Q: What is the target?

A: Thiamine-phosphate synthase from Chloroflexota, an enzyme of vitamin B1 synthesis, though the sequence may cover only one domain. Every structure and binding verdict here comes from computation, with no experimental measurement behind it.

Q: The target sequence is: MLKRKNFPNKILCLITDTKIKNKKETLNIIENSVSSGFNMIQLREKHMSSLELLDFGRKIQKIINNRALFIINDRVDIAMALKSDGIHLGEKSIPINLVKNLLGKEFLIGKSIHQVDSSLSIYESLINYWILGPIYKTLSHPNSKPIGLTPISELKKISKTPIIGIGGINENNSKDVIKKGCSGVAVKRYILESQKIHDDTKLIMKSIT
The starting antibody Fv, with each chain numbered sequentially, is: VH: QVQLLESGAELARPGASVKLSCKASGYTFTSYAMQWVRQRPGQGLEWIGAIDPYDGVTRYSQKFKGKATLTADTSSSTASMQLSSLASEDSAVYYCARVNKTMDYWGQGTSVTVSS VL: DIQMTQSPSSLSASLGGKVTITCKANQDIKEVLAWYQHKPGKGPRLLIYYASSLASGISSRFSGSGSGRDYSFSISNLEPEDAATYYCLQYTTLPHTFGGGTKLEIK

Predicted complex (target, then binder):
């Protein structure tokens, strides 16, 4: 069994979306992003078949070449088959206790949340990171109400687990996300639609460190 | 509209087990965690544990590990607590409470009396 | 485990008066504290959460304040129905823990 990679103090996460950029373009974007400082890549392609997702995941994993954490969204079977670094669970994912039974202790587990209450303390020590959002308004979900920065500080008060902020984050607003208590940020369109990935990565990295 | 209806009083002998129920209505049961609290005669409130009905994840106060077992049945919107190996110190009123920010709605309490 | 020291353990007060109850935590609880009213035969009622926020439907006669380890709860313009036992609860970390309670009697 391979040893688990160290979890970075500051996370810069890229989330895939082949509805924005095709597979070939996405692979090139991932290479440029990892080379420029992204340390987490989340494969999130809800409409791909199992074989398509597995094939795409293998190509991404080869490009990452252990320079970043590789996280599979939702699909426990794909995470197992690829031996990814972890899995990310959304609202419609199977329950975490079943995931832990299937994957064992070596996988990182992330969980999505959109509001904060004291029940989240149940998950302390069961997960490795939160993704909390959408923090700001985003074109990916134009009718969703952003939750703002306040839930970040609320979650920090009841959890010691690292928080990754998501939703409408760019180099101009990511500093506020970190100041409120996030350990990192996750982006999708900001990088997938970037014309200057290296420059944009350096800008957002500088903003969060 | 939120209502938590707890099961009736229990009389048990030492060493027995009882199962207390808490039926929820007026909200989406799987969207909120349920917590359990007890009050022994003449004492304050003690937190027992919590369950997320969505995925069955539980947490217990160390004092109640092995004593209490929390379950949730989503088909009946019912949270339950089984108390095992009952002793006289387990005589108390037991409450269920829904969590929204913190415990906002509570049941009326179930009295458990353990006597020989 | 976080210990909550609540004082006083009991008190008596006159109608129309004001009372203050305190809770002290043995470590910083970051204002993640609630206040409950408990009457015999009923479930507790949430009054205050996040140290100072009124719960829905609760009279502004109830108030809470504090930070760090030290928290206060007050009832102004006391009414007969305020006779009850009051508890603080820290909910920043598991296990969640209550103060010892304060029994309030109205003369």
């Amino acid at each position: 069994m391979l040893k688990r990679k160290n979890f970075p103090n500051k996370i810069l996460c890229l989330i895939t979306d082949t509805k924005i950029k095709n597979k070939k373009e996405t692979l090139n974007i991932i290479e440029n992003s990892v080379s420029s400082g992204f340390n987490m890549i989340q494969l999130r392609e809800k409409h791909m078949s199992s074989l398509e997702l597995l094939d795409f995941g293998r190509k991404i994993q080869k490009i990452i070449n252990n320079r970043a954490l590789f996280i599979i969204n939702d699909r426990v079977d794909i995470a197992m088959a690829l031996k990814s670094d972890g899995i990310h669970l959304g609202e419609k994912s199977i329950p975490i206790n079943l995931v832990k039974n299937l994957l064992g202790k070596e996988f990182l587990i992330g969980k999505s949340i959109h509001q904060v209450d004291s029940s989240l303390s149940i998950y302390e020590s069961l997960i490795n990171y939160w993704i909390l959002g959408p923090i700001y308004k985003t074109l990916s979900h134009p009718n969703s109400k952003p939750i703002g920065l306040t839930p970040i500080s609320e979650l920090k008060k009841i959890s010691k687990t690292p928080i990754i902020g998501i939703g409408g984050i760019n180099e101009n607003n990511s500093k506020d996300v970190i100041k409120k208590g996030c350990s990192g940020v996750a982006v999708k369109r900001y990088i997938l639609e970037s014309q200057k990935i290296h420059d944009d990565t350096k800008l957002i990295m500088k903003s969060i460190t | 509209q939120v209502q938590l209806l707890e099961s009736g009083a229990e009389l048990a002998r030492p060493g027995a087990s009882v199962k207390l129920s808490c039926k929820a209505s007026g909200y989406t049961f799987t969207s909120y965690a349920m917590q359990w609290v007890r009050q022994r005669p003449g004492q304050g409130l003690e937190w027992i544990g919590a369950i997320d009905p969505y995925d069955g994840v539980t947490r217990y106060s160390q004092k109640f590990k092995g004593k209490a077992t929390l379950t949730a049945d989503t088909s009946s919107s019912t949270a339950s607590m089984q108390l095992s190996s009952l002793a006289s110190e387990d005589s108390a009123v037991y409450y269920c409470a829904r969590v929204n920010k913190t415990m906002d709605y509570w049941g009326q309490g179930t009295s458990v009396t353990v006597s020989s | 485990d976080i210990q909550m020291t609540q004082s006083p353990s009991s008190l008596s007060a006159s109608l129309g008066g004001k009372v203050t109850i305190t809770c002290k935590a043995n470590q910083d609880i970051k204002e993640v504290l609630a206040w409950y009213q408990h009457k015999p035969g009923k479930g507790p009622r949430l009054l205050i959460y996040y140290a100072s926020s009124l719960a829905s439907g609760i009279s502004s006669r109830f108030s809470g304040s504090g930070s760090g380890r030290d928290y206060s709860f007050s009832i102004s313009n006391l009414e007969p129905e305020d006779a009850a036992t009051y508890y603080c609860l820290q909910y920043t970390t598991l296990p969640h823990t209550f103060g010892g309670g304060t029994k309030l009697e109205i003369k």
Where is the site?

A: It spans the target's loop from E91 to P95, the loop and helical stretch from V116 to L126, and a charged helical patch around E154 and K157.

Q: Should VH R59->K be considered a gain-of-binding variant?

A: Yes, it is predicted to gain binding. In CDR-H2, arginine packs on target I122 and hydrogen-bonds to the backbone of I122 and E124. Lysine keeps only the packing. VH V99 gains contact with D117 and VL L94 with I122, while VH A33 and A50 ease away from the target. The smaller side chain may let the interface settle differently. This candidate becomes the parent sequence.

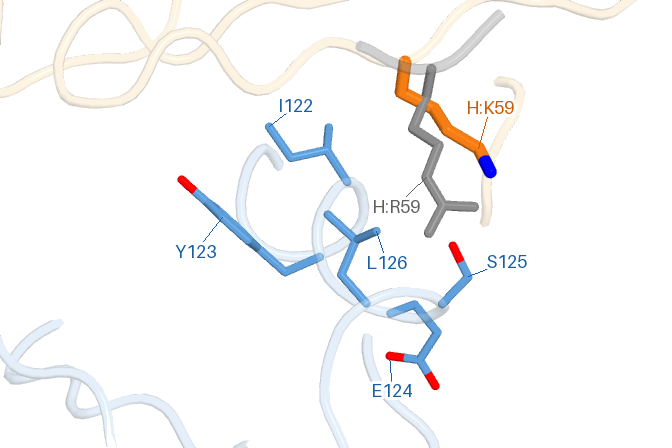
VH R59->K beside target I122 to L126, with the old side chain gray, the new one orange and target residues blue. Dashes in these pictures mark polar contacts in a single prediction; a bond that most other predictions lack is treated as absent in the text.

Q: What's the verdict on VL L94->K?

A: Unfavourable, with much weaker predicted binding. This CDR-L3 leucine rests against target S121 and I122, and with lysine no reliable pose emerges. A charge probably sits poorly where a hydrophobic side chain covers I122. The leucine stays.

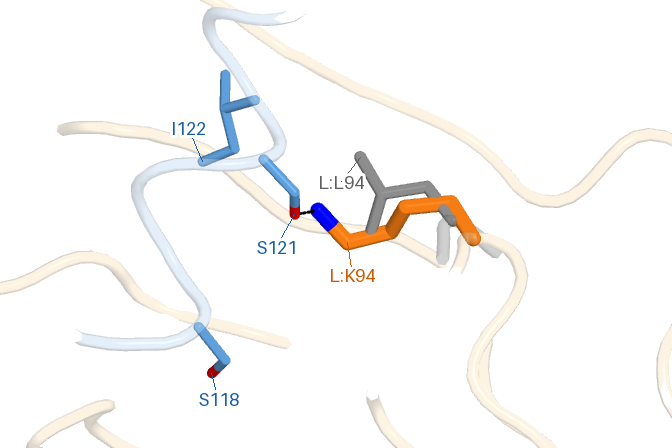
VL L94->K near target S118, S121 and I122.

Q: Compare the candidate carrying VH D52->Y, VH D55->W and VL H96->Y with the parent sequence: which binds more tightly?

A: The parent sequence, by a wide predicted margin. Both CDR-H2 aspartates hydrogen-bond to target Y123 and pack against it, D55 also touches P95, and VL H96 lies against S118. The candidate has no convincing placement. Three larger rings may crowd the interface, but no single mutation can be blamed.

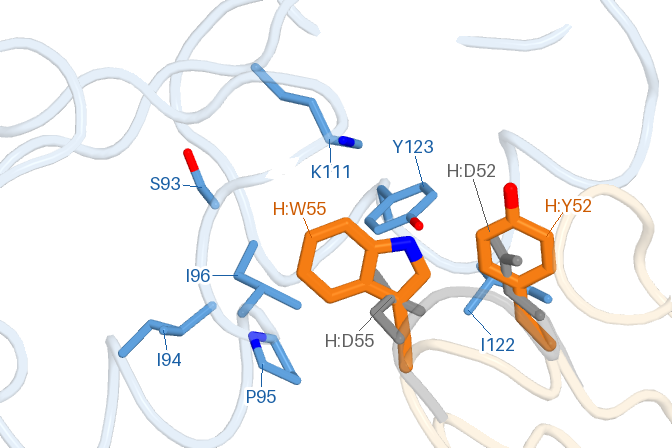
VH D52->Y and D55->W near target P95, K111, I122 and Y123.

Q: Do VH A33->S, VL K30->W and VL Y50->K render the binder less effective?

A: Yes, far less effective in the prediction. VH A33 only grazes target S119, VL K30 packs on K157, and VL Y50 on E154. The model cannot place the candidate with confidence. Lysine might seem a natural partner for E154, but its effect cannot be separated from the others.

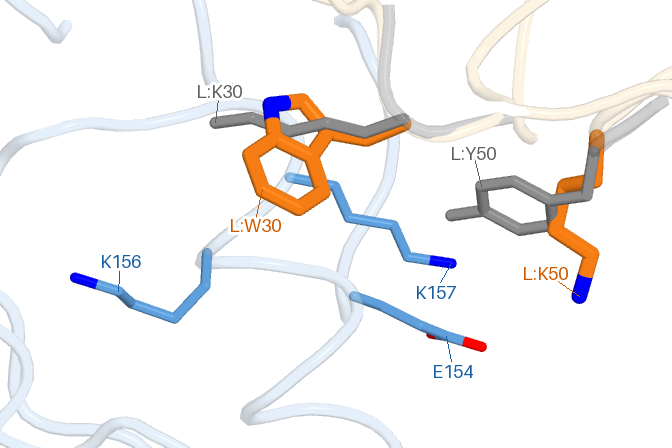
VL K30->W and Y50->K near target E154, K156 and K157.

Q: Do VH V99->Y, VL Y50->H and VL T92->L confer improved recognition of the target?

A: No, predicted recognition worsens sharply. VH V99 in CDR-H3 nestles against target D117 and S119, VL Y50 meets E154, and VL T92 hydrogen-bonds to the K157 backbone. No dependable pose remains. Tyrosine may be too large for the valine's space, and leucine lacks threonine's hydroxyl, though neither is tested alone.

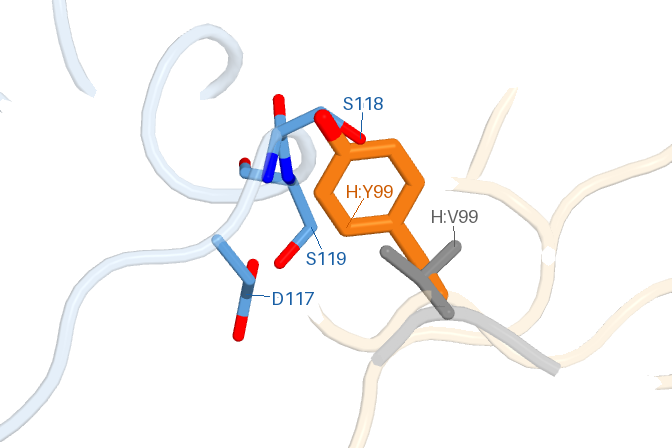
VH V99->Y, laid onto the parent sequence's pose, beside target D117, S118 and S119.

Q: How does VL Y91->N change affinity for the target?

A: The prediction leaves it about unchanged. Asparagine packs on target S118 just as the CDR-L3 tyrosine does, and VL E31 gains a salt bridge with K157. The aromatic ring seems dispensable, but with no clear gain, the parent sequence keeps Y91.

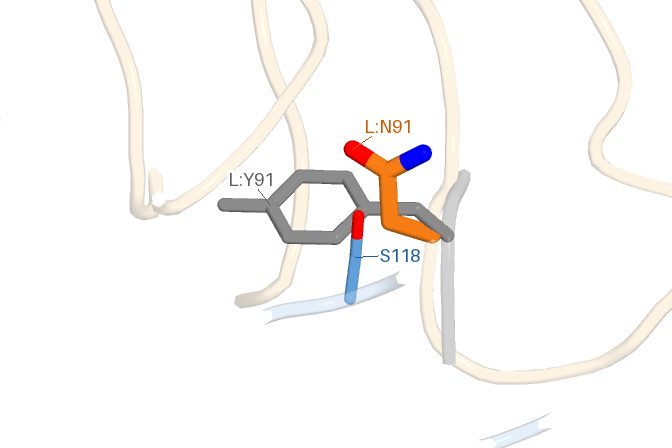
VL Y91->N beside target S118.

Q: Should the candidate with VH T102->S, VL T92->E and VL H96->S be considered a gain-of-binding variant?

A: No, it is predicted to lose heavily. In the parent sequence, VH T102 brushes target S118, VL H96 packs on it, and VL T92 bonds to the K157 backbone. The candidate's placement is uncertain. Glutamate may be unable to replace threonine's hydrogen bond, or the two serines may leave a gap around S118.

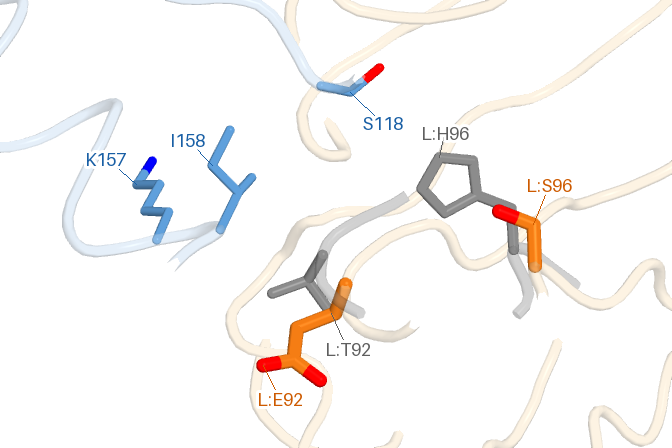
VL T92->E and H96->S near target S118, K157 and I158.

Q: What's the verdict on VH A50->M, VH T102->S and VL H96->K?

A: Unfavourable, with weaker predicted binding. Methionine packs on target S119 and I122, where alanine scarcely reaches I122. Lysine trades histidine's packing on S118 for a hydrogen bond, and serine, like threonine, only brushes S118. However, VH D52 loses its packing on Y123, VH V99 leaves D117, and VH K101 loses its backbone-to-backbone bond with S118. The new contacts seem to cost more valuable ones.

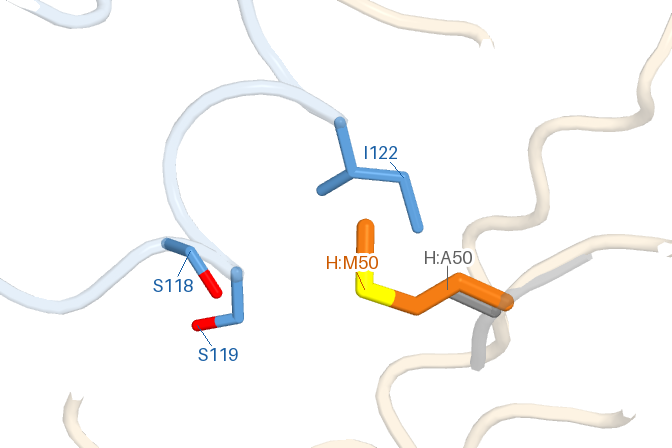
VH A50->M near target S118, S119 and I122.

Q: Compare VL V32->Y with the parent sequence: which binds more tightly?

A: The parent sequence is expected to, by far. The CDR-L1 valine packs on target K157, and tyrosine yields no trustworthy pose. There is probably too little room for a ring against this helix.

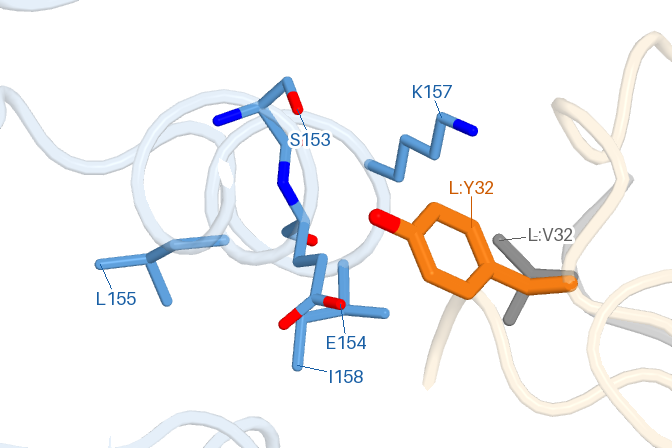
VL V32->Y, laid onto the parent sequence's pose, near target E154, K157 and I158.

Q: Does VH D55->I render the binder less effective?

A: Yes, the model has it much less effective. Isoleucine still packs on target P95 and Y123 but cannot make aspartate's hydrogen bond to Y123. VH Y54 also loses its bond to the E91 backbone, VH V57 leaves Y123, and VL L94 leaves I122. The aspartate probably helps position CDR-H2, which packing alone cannot do.

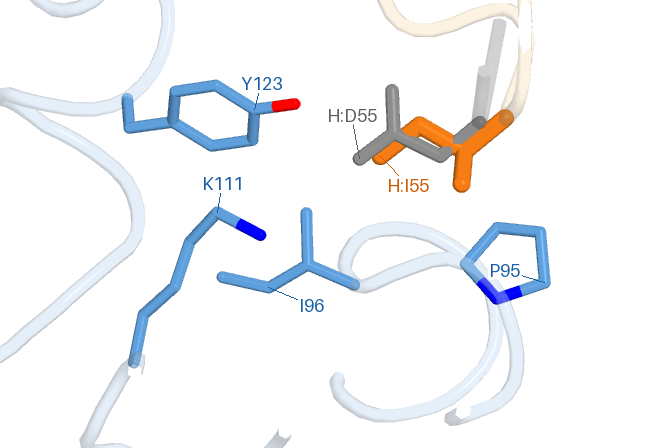
VH D55->I near target P95, I96, K111 and Y123.

Q: Do VH D52->I, VH T102->I and VL T93->K confer improved recognition?

A: Yes, predicted recognition improves. VH I52 gives up aspartate's hydrogen bond to target Y123 but packs on both I122 and Y123, while VH V57 loses contact with Y123. VH I102 still only skims S118. VL T93 has no steady contact, and its replacement brings a positive charge near target K160, normally a drawback. Hydrophobic packing by I52 is a plausible explanation, but no candidate isolates it. All three mutations enter the parent sequence.

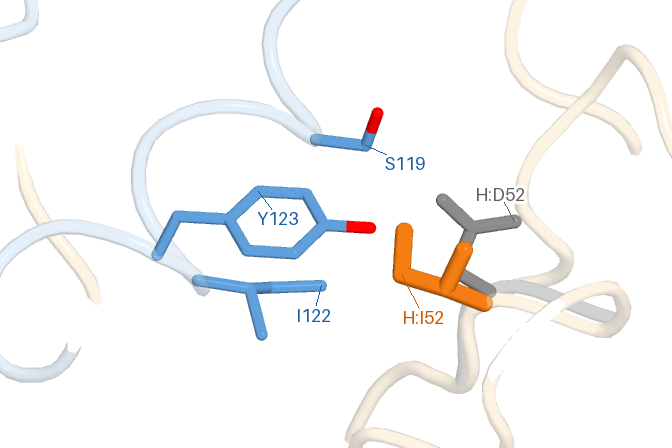
VH D52->I near target S119, I122 and Y123.

Q: How does VL Y50->R change affinity?

A: It probably lowers it, according to the prediction. In CDR-L2, arginine keeps tyrosine's packing on target E154 and adds a salt bridge. But VH K101 loses its own bridge to E154, and VH Y54 its bond to the E91 backbone. Arginine appears to compete for a charge that already has a partner. The tyrosine stays.

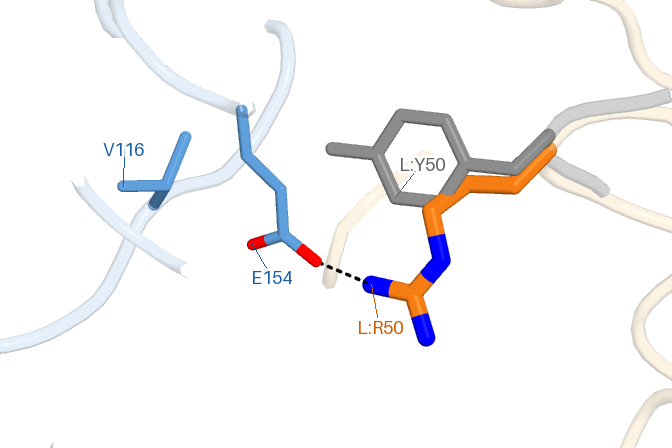
VL Y50->R near target V116 and E154.

Q: Should VH D55->F be considered a gain-of-binding variant?

A: No, a large loss is predicted. Phenylalanine touches target P95 but loses both the packing and the hydrogen bond with Y123, and VH Y54 loses its bond to the S93 backbone. As with isoleucine, a nonpolar side chain seems unable to do aspartate's job.

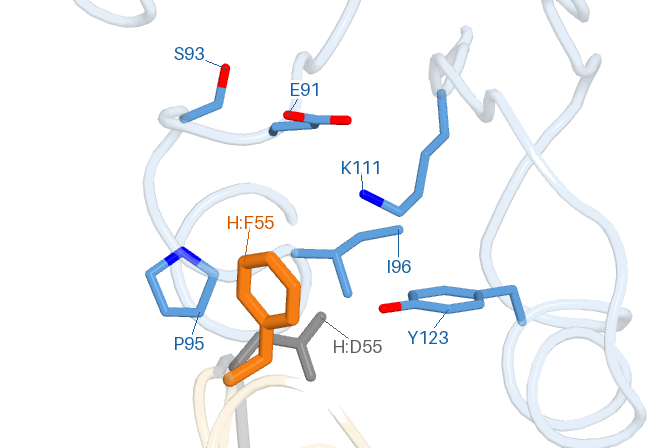
VH D55->F near target S93, P95, K111 and Y123.

Q: What's the verdict on VH Q35->T?

A: Favourable: predicted binding improves. The CDR-H1 glutamine only just reaches target S118, and threonine makes no steady contact, so the contacts don't explain the gain. The mutation is carried forward.

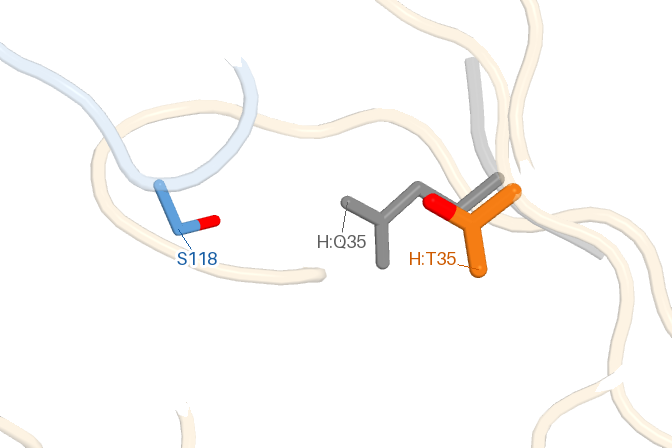
VH Q35->T near target S118.

Q: Which design is best overall?

A: The one carrying VH Q35->T, D52->I, R59->K and T102->I with VL T93->K. It is predicted to bind far better than the start, with a confidently modelled interface.
Its sequence is: VH: QVQLLESGAELARPGASVKLSCKASGYTFTSYAMTWVRQRPGQGLEWIGAIIPYDGVTKYSQKFKGKATLTADTSSSTASMQLSSLASEDSAVYYCARVNKIMDYWGQGTSVTVSS VL: DIQMTQSPSSLSASLGGKVTITCKANQDIKEVLAWYQHKPGKGPRLLIYYASSLASGISSRFSGSGSGRDYSFSISNLEPEDAATYYCLQYTKLPHTFGGGTKLEIK

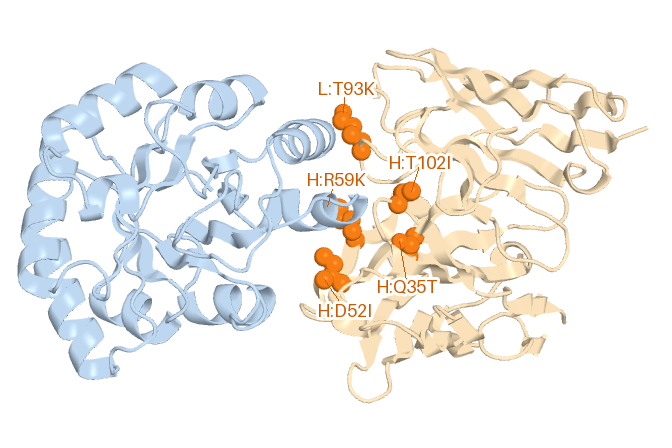
The final complex, with the target pale blue, the binder pale orange and side chains that differ from the start as orange spheres.

Q: What does this target want from a binder?

A: The predictions favour hydrophobic cover for target I122, supplied by VH I52, VH V57, VL L94 and the aliphatic stem of VH K59. Beside it, they favour aspartate at VH 55, which hydrogen-bonds to Y123 and, in the final model, forms a salt bridge with K111. VH Y54 bonds to the S93 backbone.

VH K101, never mutated here, ties the site together through hydrogen bonds to V116 and S118 and a salt bridge with E154, while VH V99 packs on D117. On the charged helix, the models favour compact VL V32 against K157, VL T92 bonded to its backbone, and VL Y50 against E154. VL 91 tolerates asparagine.

They disfavour nonpolar replacements at VH 55, lysine at VL 94, a bulky ring at VL 32, and a rival positive charge at VL 50. A new contact is worth judging by what it displaces.